# Mutating a minibinder against a Pasteurellaceae nucleotidyltransferase substrate binding protein

The target is a nucleotidyltransferase substrate binding protein from Pasteurellaceae.

Target sequence: MEQQDIRWKQRFENYQHAVAYLKDDVEKYADTDLDIIKKGIIQSFEIAHELAWKVMQDYLKYQGLLDANGPRNVTRIAFQYELIFEGHHWMEMLNSRNMTVHTYDAQILLKEFEKIVHIYLPLFLALEKRMMELWQKSLD

Starting binder sequence: SPIVDRIPPKDVKLVERLFDEKLAKQYNLTLEEYKKHPEQFEIITKLIKEISEETNLTKRQVAAVLMEYVYGN

In silico complex, binder last:
């Protein structure tokens, strides 16, 4: 059993950078009509989401939850242990990642872009806040 | 599960039953069809609210039960 809190903290710093990058792009381009910009923001979302579930995994394993494996199971456990609060929307992120890269039309692209802007970015910021609180508690 | 552990077992079963009943009545879906449905997340968002209003459980408690029921193994 691994008990190192350094692992999740190192991954969390990378998460913070990915979320900041996504946030800046969303602030600049939320109203864009350009599909190439929407596709770029979707890619930034995918990067941020990959880091998000891995930060959650590292933290949960540090807490002794060694069966926290794979993004779906990690998401479920993270919600049950109150690391995240909108569990069904976090599960929706997994579906969004499956829909956007290989086959899509403009309606799907727009729908997924709107979810990133209005649903997923706020959830990434909430997780960032939660993990900062946990980091602060770990210093006590 | 710390949230589900604090919920009486009969209330957990009530939420699961209400979810199945609402899927059948409102959407003509079984649980297995629901899991593959393209609007599953819109559906569960609505049903969490309805079940919370019909029970003494918060939306968070209902969501916790359903996350285990739908996505747990």
């Amino acid at each position: 059993m691994e008990q190192q809190d350094i692992r999740w903290k190192q991954r969390f710093e990378n998460y913070q950078h990915a979320v900041a990058y996504l946030k800046d792009d969303v602030e600049k381009y939320a109203d864009t009509d350009l599909d190439i910009i929407k596709k770029g923001i979707i890619q930034s979302f995918e990067i941020a989401h990959e880091l998000a579930w891995k930060v959650m995994q590292d933290y949960l394993k540090y807490q002794g939850l060694l069966d926290a494996n794979g993004p779906r199971n990690v998401t479920r456990i993270a919600f049950q242990y109150e690391l995240i609060f909108e569990g069904h929307h976090w599960m929706e992120m997994l579906n969004s990642r499956n829909m956007t890269v290989h086959t899509y039309d403009a309606q799907i692209l727009l729908k997924e872009f709107e979810k990133i802007v209005h649903i997923y970015l706020p959830l990434f910021l909430a997780l960032e806040k939660r993990m900062m609180e946990l980091w602060q508690k770990s210093l006590d | 599960s710390p949230i589900v552990d604090r919920i009486p077992p009969k209330d957990v079963k009530l939420v699961e039953r209400l979810f199945d009943e609402k899927l059948a009545k409102q959407y003509n879906l079984t649980l297995e069809e629901y899991k593959k449905h393209p609007e599953q997340f819109e559906i569960i968002t609505k049903l969490i609210k309805e079940i919370s209003e019909e029970t003494n459980l918060t939306k968070r408690q209902v969501a916790a039960v359903l996350m285990e029921y739908v996505y747990g193994n």

All structures and outcomes here are computed predictions rather than measurements, and real binding may differ.

## 1. Y71R/G72A

The starting binder is the first reference, the design a variant has to beat. Its Y71 ends helix 4 and G72 follows in a loop, but it has no reliable placement on the target, so their contacts are unknown. Which word fits this variant's predicted binding: stronger or weaker?

Prediction: Weaker. With an added positive charge and a less flexible tail, the binder still cannot be placed reliably, so no contacts explain the decline.

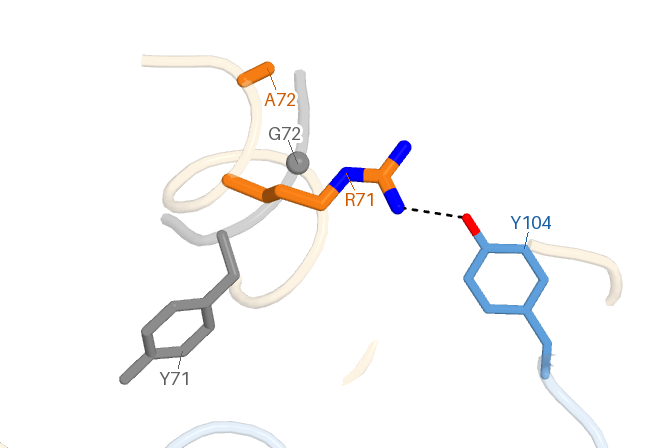
Y71R/G72A near target Y104, with the old binder laid onto the new pose, old side chains in gray, new ones in orange and target residues in blue. Each close-up shows one of several predicted models, with close polar atoms joined by dashes; the description keeps to bonds found in a majority of the models.

## 2. A64K

Binder A64 is a small residue in helix 4, also without known contacts. True or false: A64K is expected to boost affinity for the target.

Prediction: False; expected affinity goes down. The long, positive lysine leaves the placement uncertain and the cause unclear. The starting design remains the reference.

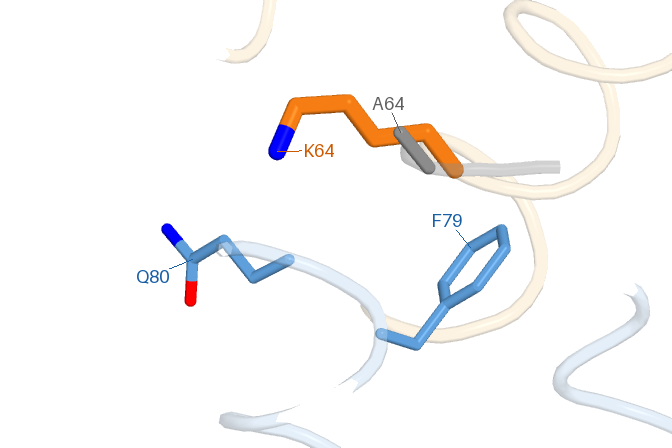
A64K with target F79 and Q80.

## 3. V4I/Y71F

This variant enlarges V4 in the binder's opening loop and removes the hydroxyl from Y71. Neither has an established partner. Is the target predicted to be bound less tightly after V4I/Y71F?

Prediction: No, more tightly, and this becomes the reference. The binder now takes a defined position, with F71 against target R72 and M91, while I4 makes no consistent contact. A plain aromatic ring plausibly suits methionine and the hydrocarbon part of arginine, but this variant cannot separate the two mutations.

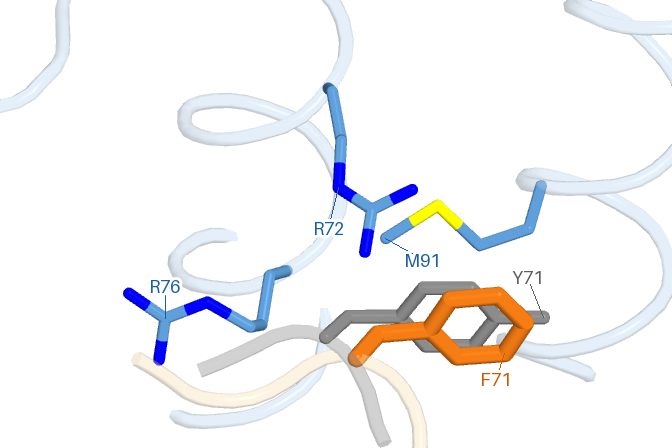
Y71F with target R72, R76 and M91.

## 4. R60I/M67Q

In binder helix 4, R60 forms a salt bridge with target E82 and rests against F85. Binder M67 nestles among target F79, G87, H88 and M91. Is the R60I/M67Q variant modelled as a stronger binder?

Prediction: No, a far weaker one. It loses its defined placement and is dropped. A polar amide may be a poor substitute for methionine on this largely nonpolar patch, though R60I could also contribute.

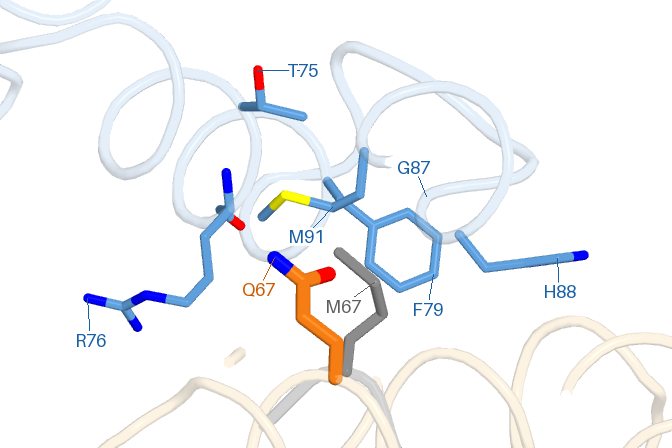
M67Q, with the variant laid onto the earlier design's pose, beside target T75, R76, F79, G87, H88 and M91.

## 5. R60L

Binder R60 now changes alone, to a leucine that cannot form the salt bridge with target E82. Should the predicted binding be called stronger or weaker?

Prediction: Stronger, and R60L is carried forward. L60 lies against target F79, and the backbone of binder I3 and I4 gains hydrogen bonds to target Q80. The benefit may owe as much to this seating of the opening loop as to leucine's own nonpolar contact.

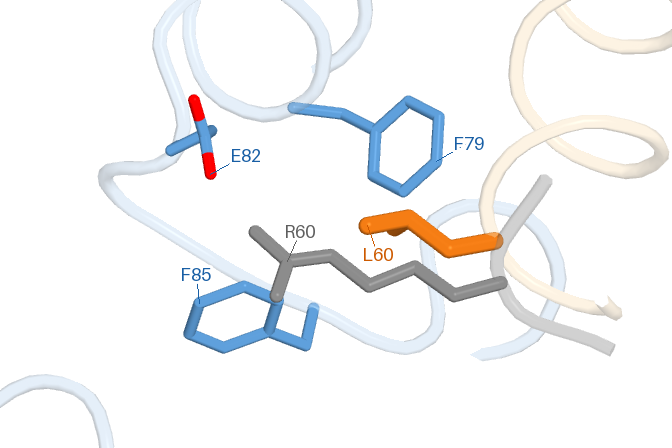
R60L with target F79, E82 and F85.

## 6. I3K

In the opening loop, binder I3 touches target Q80 and E82 and hydrogen bonds to Q80 through its backbone. True or false: I3K raises the computed affinity.

Prediction: False; computed affinity stays about level, and I3 is retained. K3 keeps the packing and the bond between backbones. It adds a salt bridge to target E82 but loses the bond to the Q80 side chain. Lysine's hydrocarbon stem probably stands in for isoleucine, with the polar changes roughly cancelling.

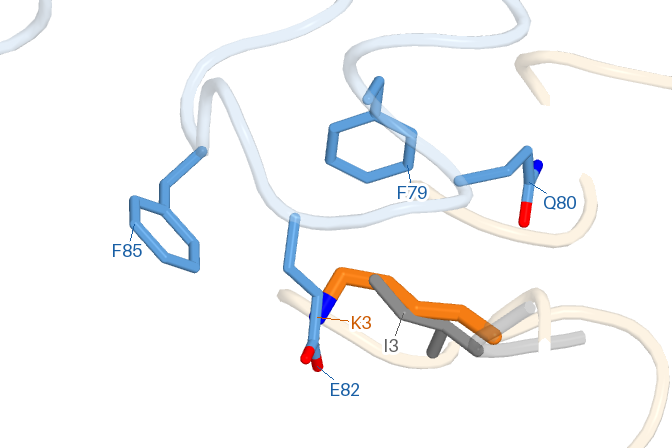
I3K with target F79, Q80, E82 and F85.

## 7. I3F

The same binder isoleucine, lying against target Q80 and E82, becomes an aromatic phenylalanine. Is the target expected to be held less tightly after I3F?

Prediction: Yes, far less tightly. The binder no longer settles into a dependable position, and the reference stands. The broad, rigid ring may not fit where the loop backbone approaches target Q80.

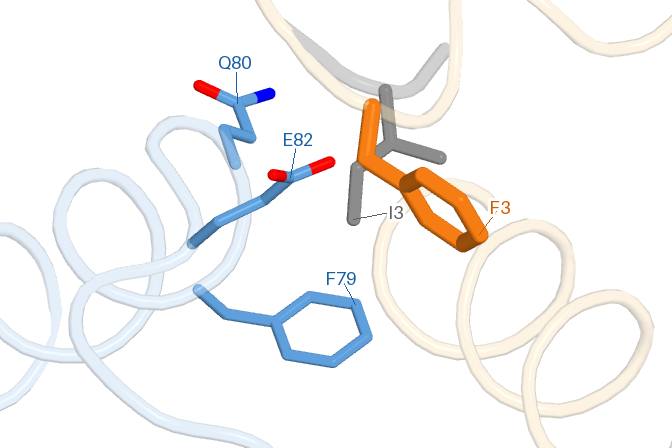
I3F with target F79, Q80 and E82.

## 8. F71Y

Binder F71, which leans on target R72 and M91, regains its original hydroxyl. Is the F71Y variant a stronger binder in the prediction?

Prediction: No, it is weaker, so F71 stays. Y71 keeps the contact with target M91 but not R72, and binder I4 loses its backbone hydrogen bond to target Q80. The hydroxyl seems to disturb how the ring sits, which suggests that Y71F contributed to the gain in variant 3.

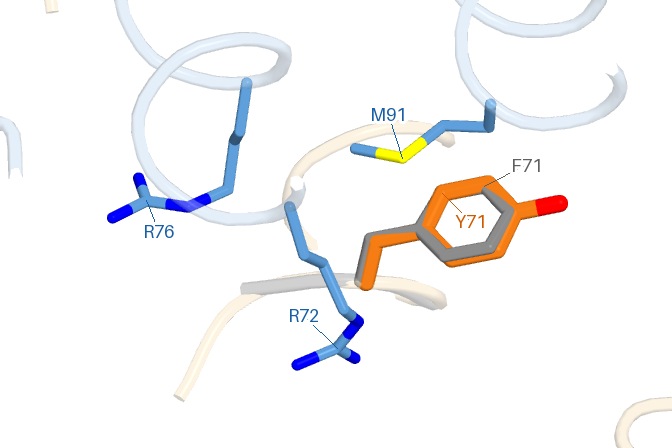
F71Y with target R72, R76 and M91.

## 9. E68S

Binder E68 in helix 4 lies against target R76 and Q80, forming a salt bridge with the first and a hydrogen bond with the second. Pick the word for the modelled binding with serine here: stronger or weaker?

Prediction: Weaker, by a wide margin. No reliable complex emerges, and E68 is kept. Serine is uncharged and probably too short to reach glutamate's partners.

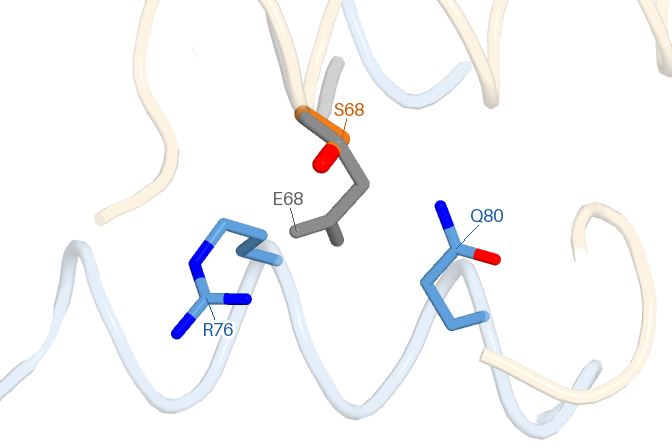
E68S, with the variant laid onto the earlier design's pose, beside target R76 and Q80.

## 10. S1E

S1, at the tip of the binder's opening loop, only grazes target Q80. True or false: a glutamate here boosts predicted affinity.

Prediction: True, predicted affinity rises sharply, making this the reference. Yet E1 merely brushes target Q80 and Y81, and the backbone of binder I3 loses its bond to the Q80 side chain. The contacts do not explain so large a gain.

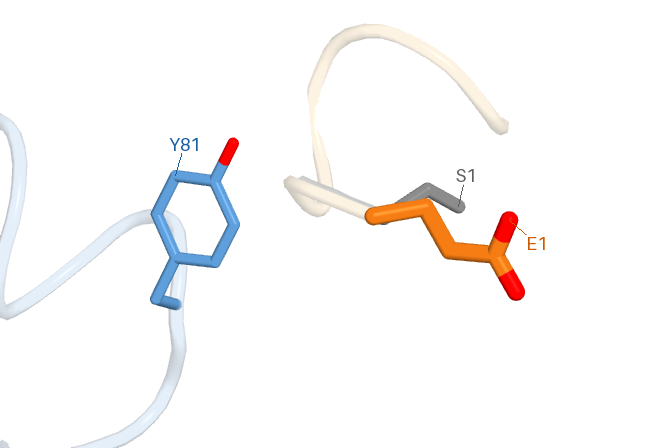
S1E with target Y81.

## 11. I3G

Binder I3 now rests on target F79, Q80 and E82, with its backbone still bonded to that of Q80. Glycine removes the side chain entirely. Will the modelled binder grip less tightly after I3G?

Prediction: Yes, far less tightly. Its placement becomes uncertain, and the mutation is discarded. Glycine likely costs both the packing and the stiffness that holds the loop ready for hydrogen bonding.

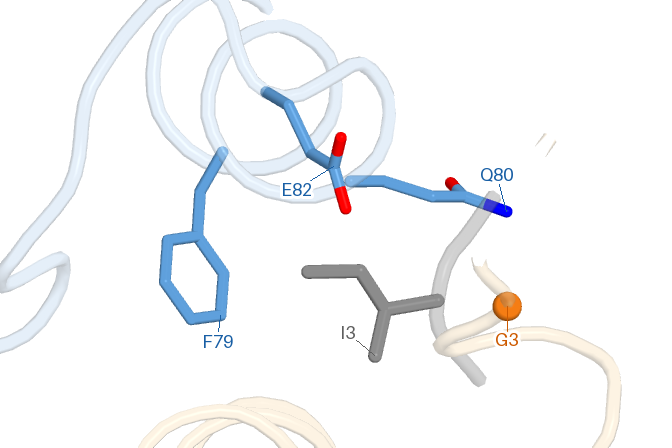
I3G with target F79, Q80 and E82.

## 12. I4S

Next along the loop, binder I4 presses against target Q80 and hydrogen bonds to it through the backbone. Is the variant with a small, polar serine here predicted to be a stronger binder?

Prediction: No, a much weaker one, so I4 remains. S4 keeps the backbone bond and adds a side-chain hydrogen bond to target Q80, but the packing is gone. An extra hydrogen bond, which must compete with water, apparently cannot replace that nonpolar contact.

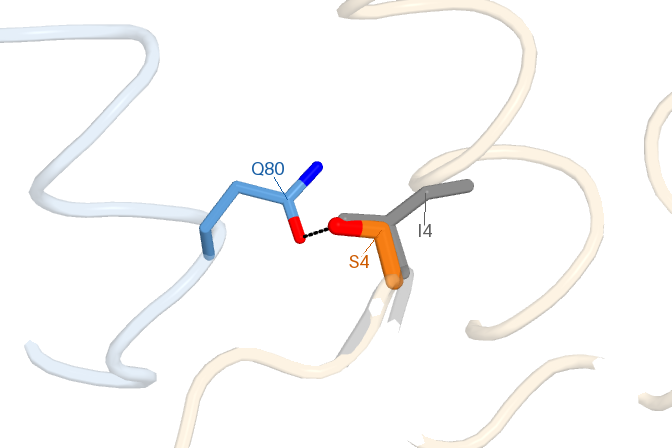
I4S with target Q80.

## 13. L60R

Binder L60, in contact with target F79, reverts to arginine, this time with E1 present. Is the expected binding stronger or weaker?

Prediction: Neither; it is about equal, and the reference keeps L60. R60 recovers its salt bridge with target E82 and its contact with F85 in place of F79. Each residue seems to have a workable set of partners, so leucine's earlier advantage appears to depend on the rest of the binder.

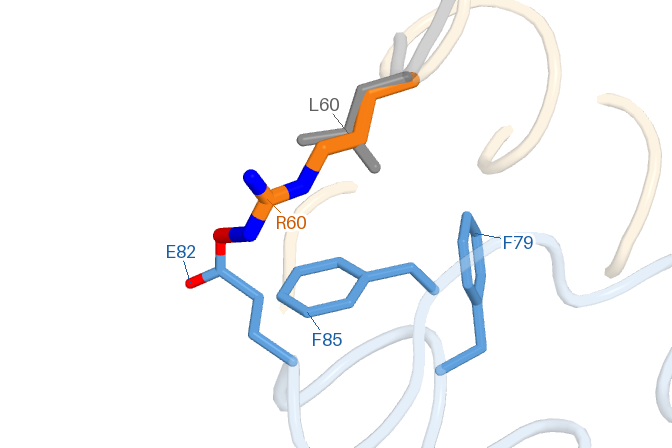
L60R with target F79, E82 and F85.

## 14. E1Q

Binder E1 skims target Q80 and Y81. Glutamine has much the same size but no charge. True or false: E1Q improves the modelled affinity.

Prediction: False; modelled affinity holds roughly steady, and E1 stays. Q1 makes only a glancing contact with target Y81. The gain from S1E therefore probably does not require a negative charge, although side-chain length may matter.

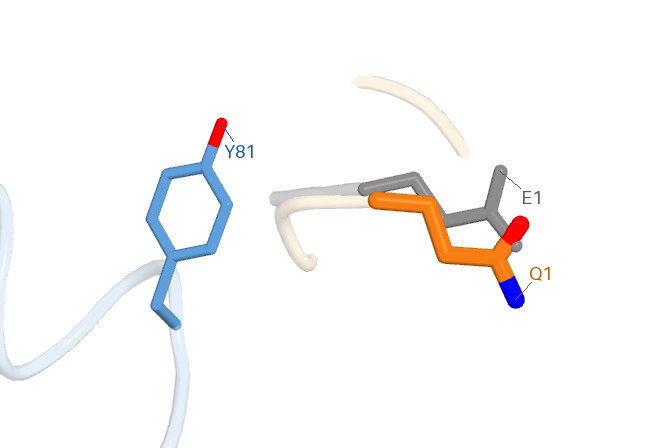
E1Q with target Y81.

## 15. E68R

This mutation reverses the charge of binder E68, which pairs with target R76 and hydrogen bonds to Q80. Is the target predicted to be bound less tightly?

Prediction: Yes, less tightly, leaving the reference unchanged. R68 loses target R76 and hardly reaches Q80. Binder I3 also loses its contact with target F79, and binder F71 its backbone hydrogen bond to target R72. Together with E68S, this suggests that the position needs a negative charge within reach of R76.

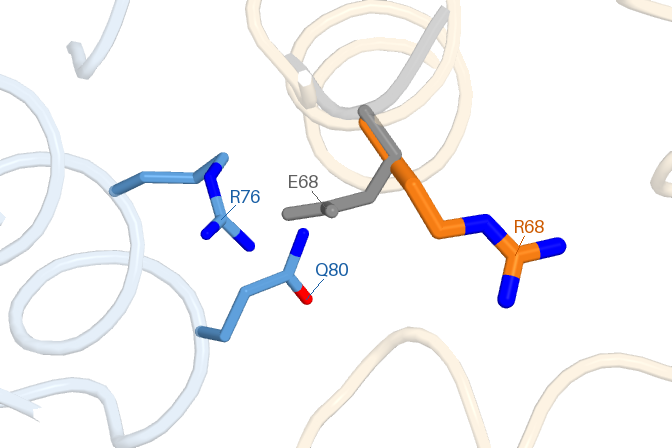
E68R with target R76 and Q80.

## 16. V70I

Binder V70 in helix 4 has only a faint contact with target R72, and isoleucine lengthens it by a carbon. Is the V70I variant computed to be a stronger binder?

Prediction: No, it binds about as well, and V70 is kept. I70 finds no consistent partner. Binder A64 loses its packing with target F79, and binder F71 its backbone bond to target R72, at no evident cost. Position 70 probably lies too far toward the edge for the added bulk to help.

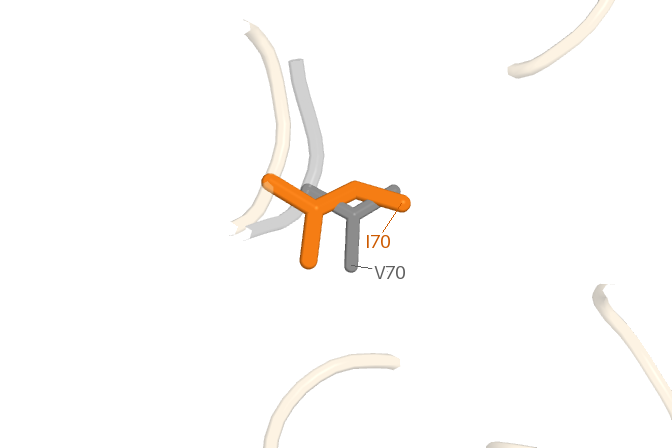
V70I, with no target residue close enough to be drawn.

## 17. F71M

Binder F71 sits against target R72 and M91, with a backbone hydrogen bond to R72. Methionine is also nonpolar, but slender and flexible. Which describes the predicted binding of F71M: stronger or weaker?

Prediction: Far weaker, so F71 remains. M71 touches only target M91, and binder T45 loses its hydrogen bond to target H88. New contacts from the binder's I3 backbone to target Q80, and from binder L60 to target F85, do not compensate. As with tyrosine, the decline accompanies the loss of R72, suggesting that phenylalanine's particular fit matters.

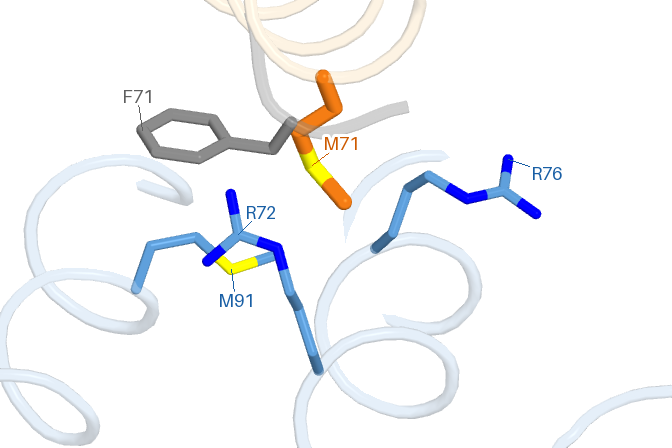
F71M with target R72, R76 and M91.

## 18. A63E

Binder A63 in helix 4 touches target F79 with its short side chain. True or false: a longer, negatively charged glutamate increases the expected affinity.

Prediction: True, expected affinity goes up, and A63E joins the reference. E63 keeps target F79, reaches E86 and H88, and hydrogen bonds to the backbone of G87 and H88 and to the H88 side chain. Its carboxylate probably caps the start of this target helix, where backbone NH groups lack partners. That appears to outweigh a lost salt bridge between binder E42 and target K111.

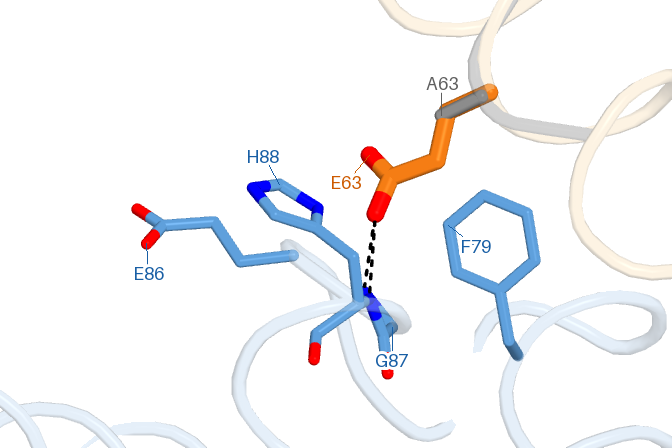
A63E with target F79, E86, G87 and H88.

## The resulting design

The best design overall carries S1E/V4I/R60L/A63E/Y71F. It has a confidently modelled interface and is predicted to bind far better than the starting design.

Final binder sequence: EPIIDRIPPKDVKLVERLFDEKLAKQYNLTLEEYKKHPEQFEIITKLIKEISEETNLTKLQVEAVLMEYVFGN

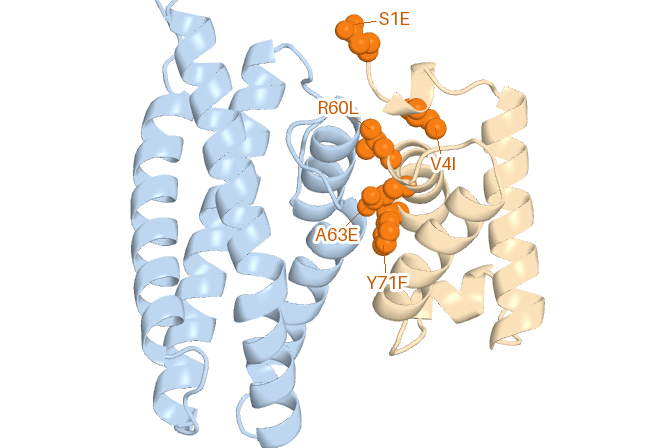
The whole final complex, with the target in pale blue, the binder in pale orange and side chains that differ from the start as orange spheres.

## What this target wants from a binder

The predictions favor a binder whose helix 4 combines nonpolar packing with well-placed acids. Phenylalanine at 71 spans target R72 and M91, glutamate at 68 engages target R76 and Q80, and glutamate at 63 meets the target backbone at G87 and H88. Methionine at 67 covers the patch around target F79 and M91, though it is never mutated alone. Position 60 accepts leucine or arginine once E1 is present.

They also favor an opening loop whose backbone bonds to target Q80, with isoleucine or lysine at 3 and isoleucine at 4. Glutamate or glutamine suits position 1, for unclear reasons. Other modelled contacts remain untested: binder R6 pairs with target E82, while in binder helix 3, F41 meets target M91, E92 and N95, and binder I44, T45 and I48 gather around target H88.

The predictions disfavor glycine or phenylalanine at binder position 3, serine at 4, serine or arginine at 68, and tyrosine or methionine at 71. Added polar contacts appear most useful when, as with A63E, the existing packing is preserved.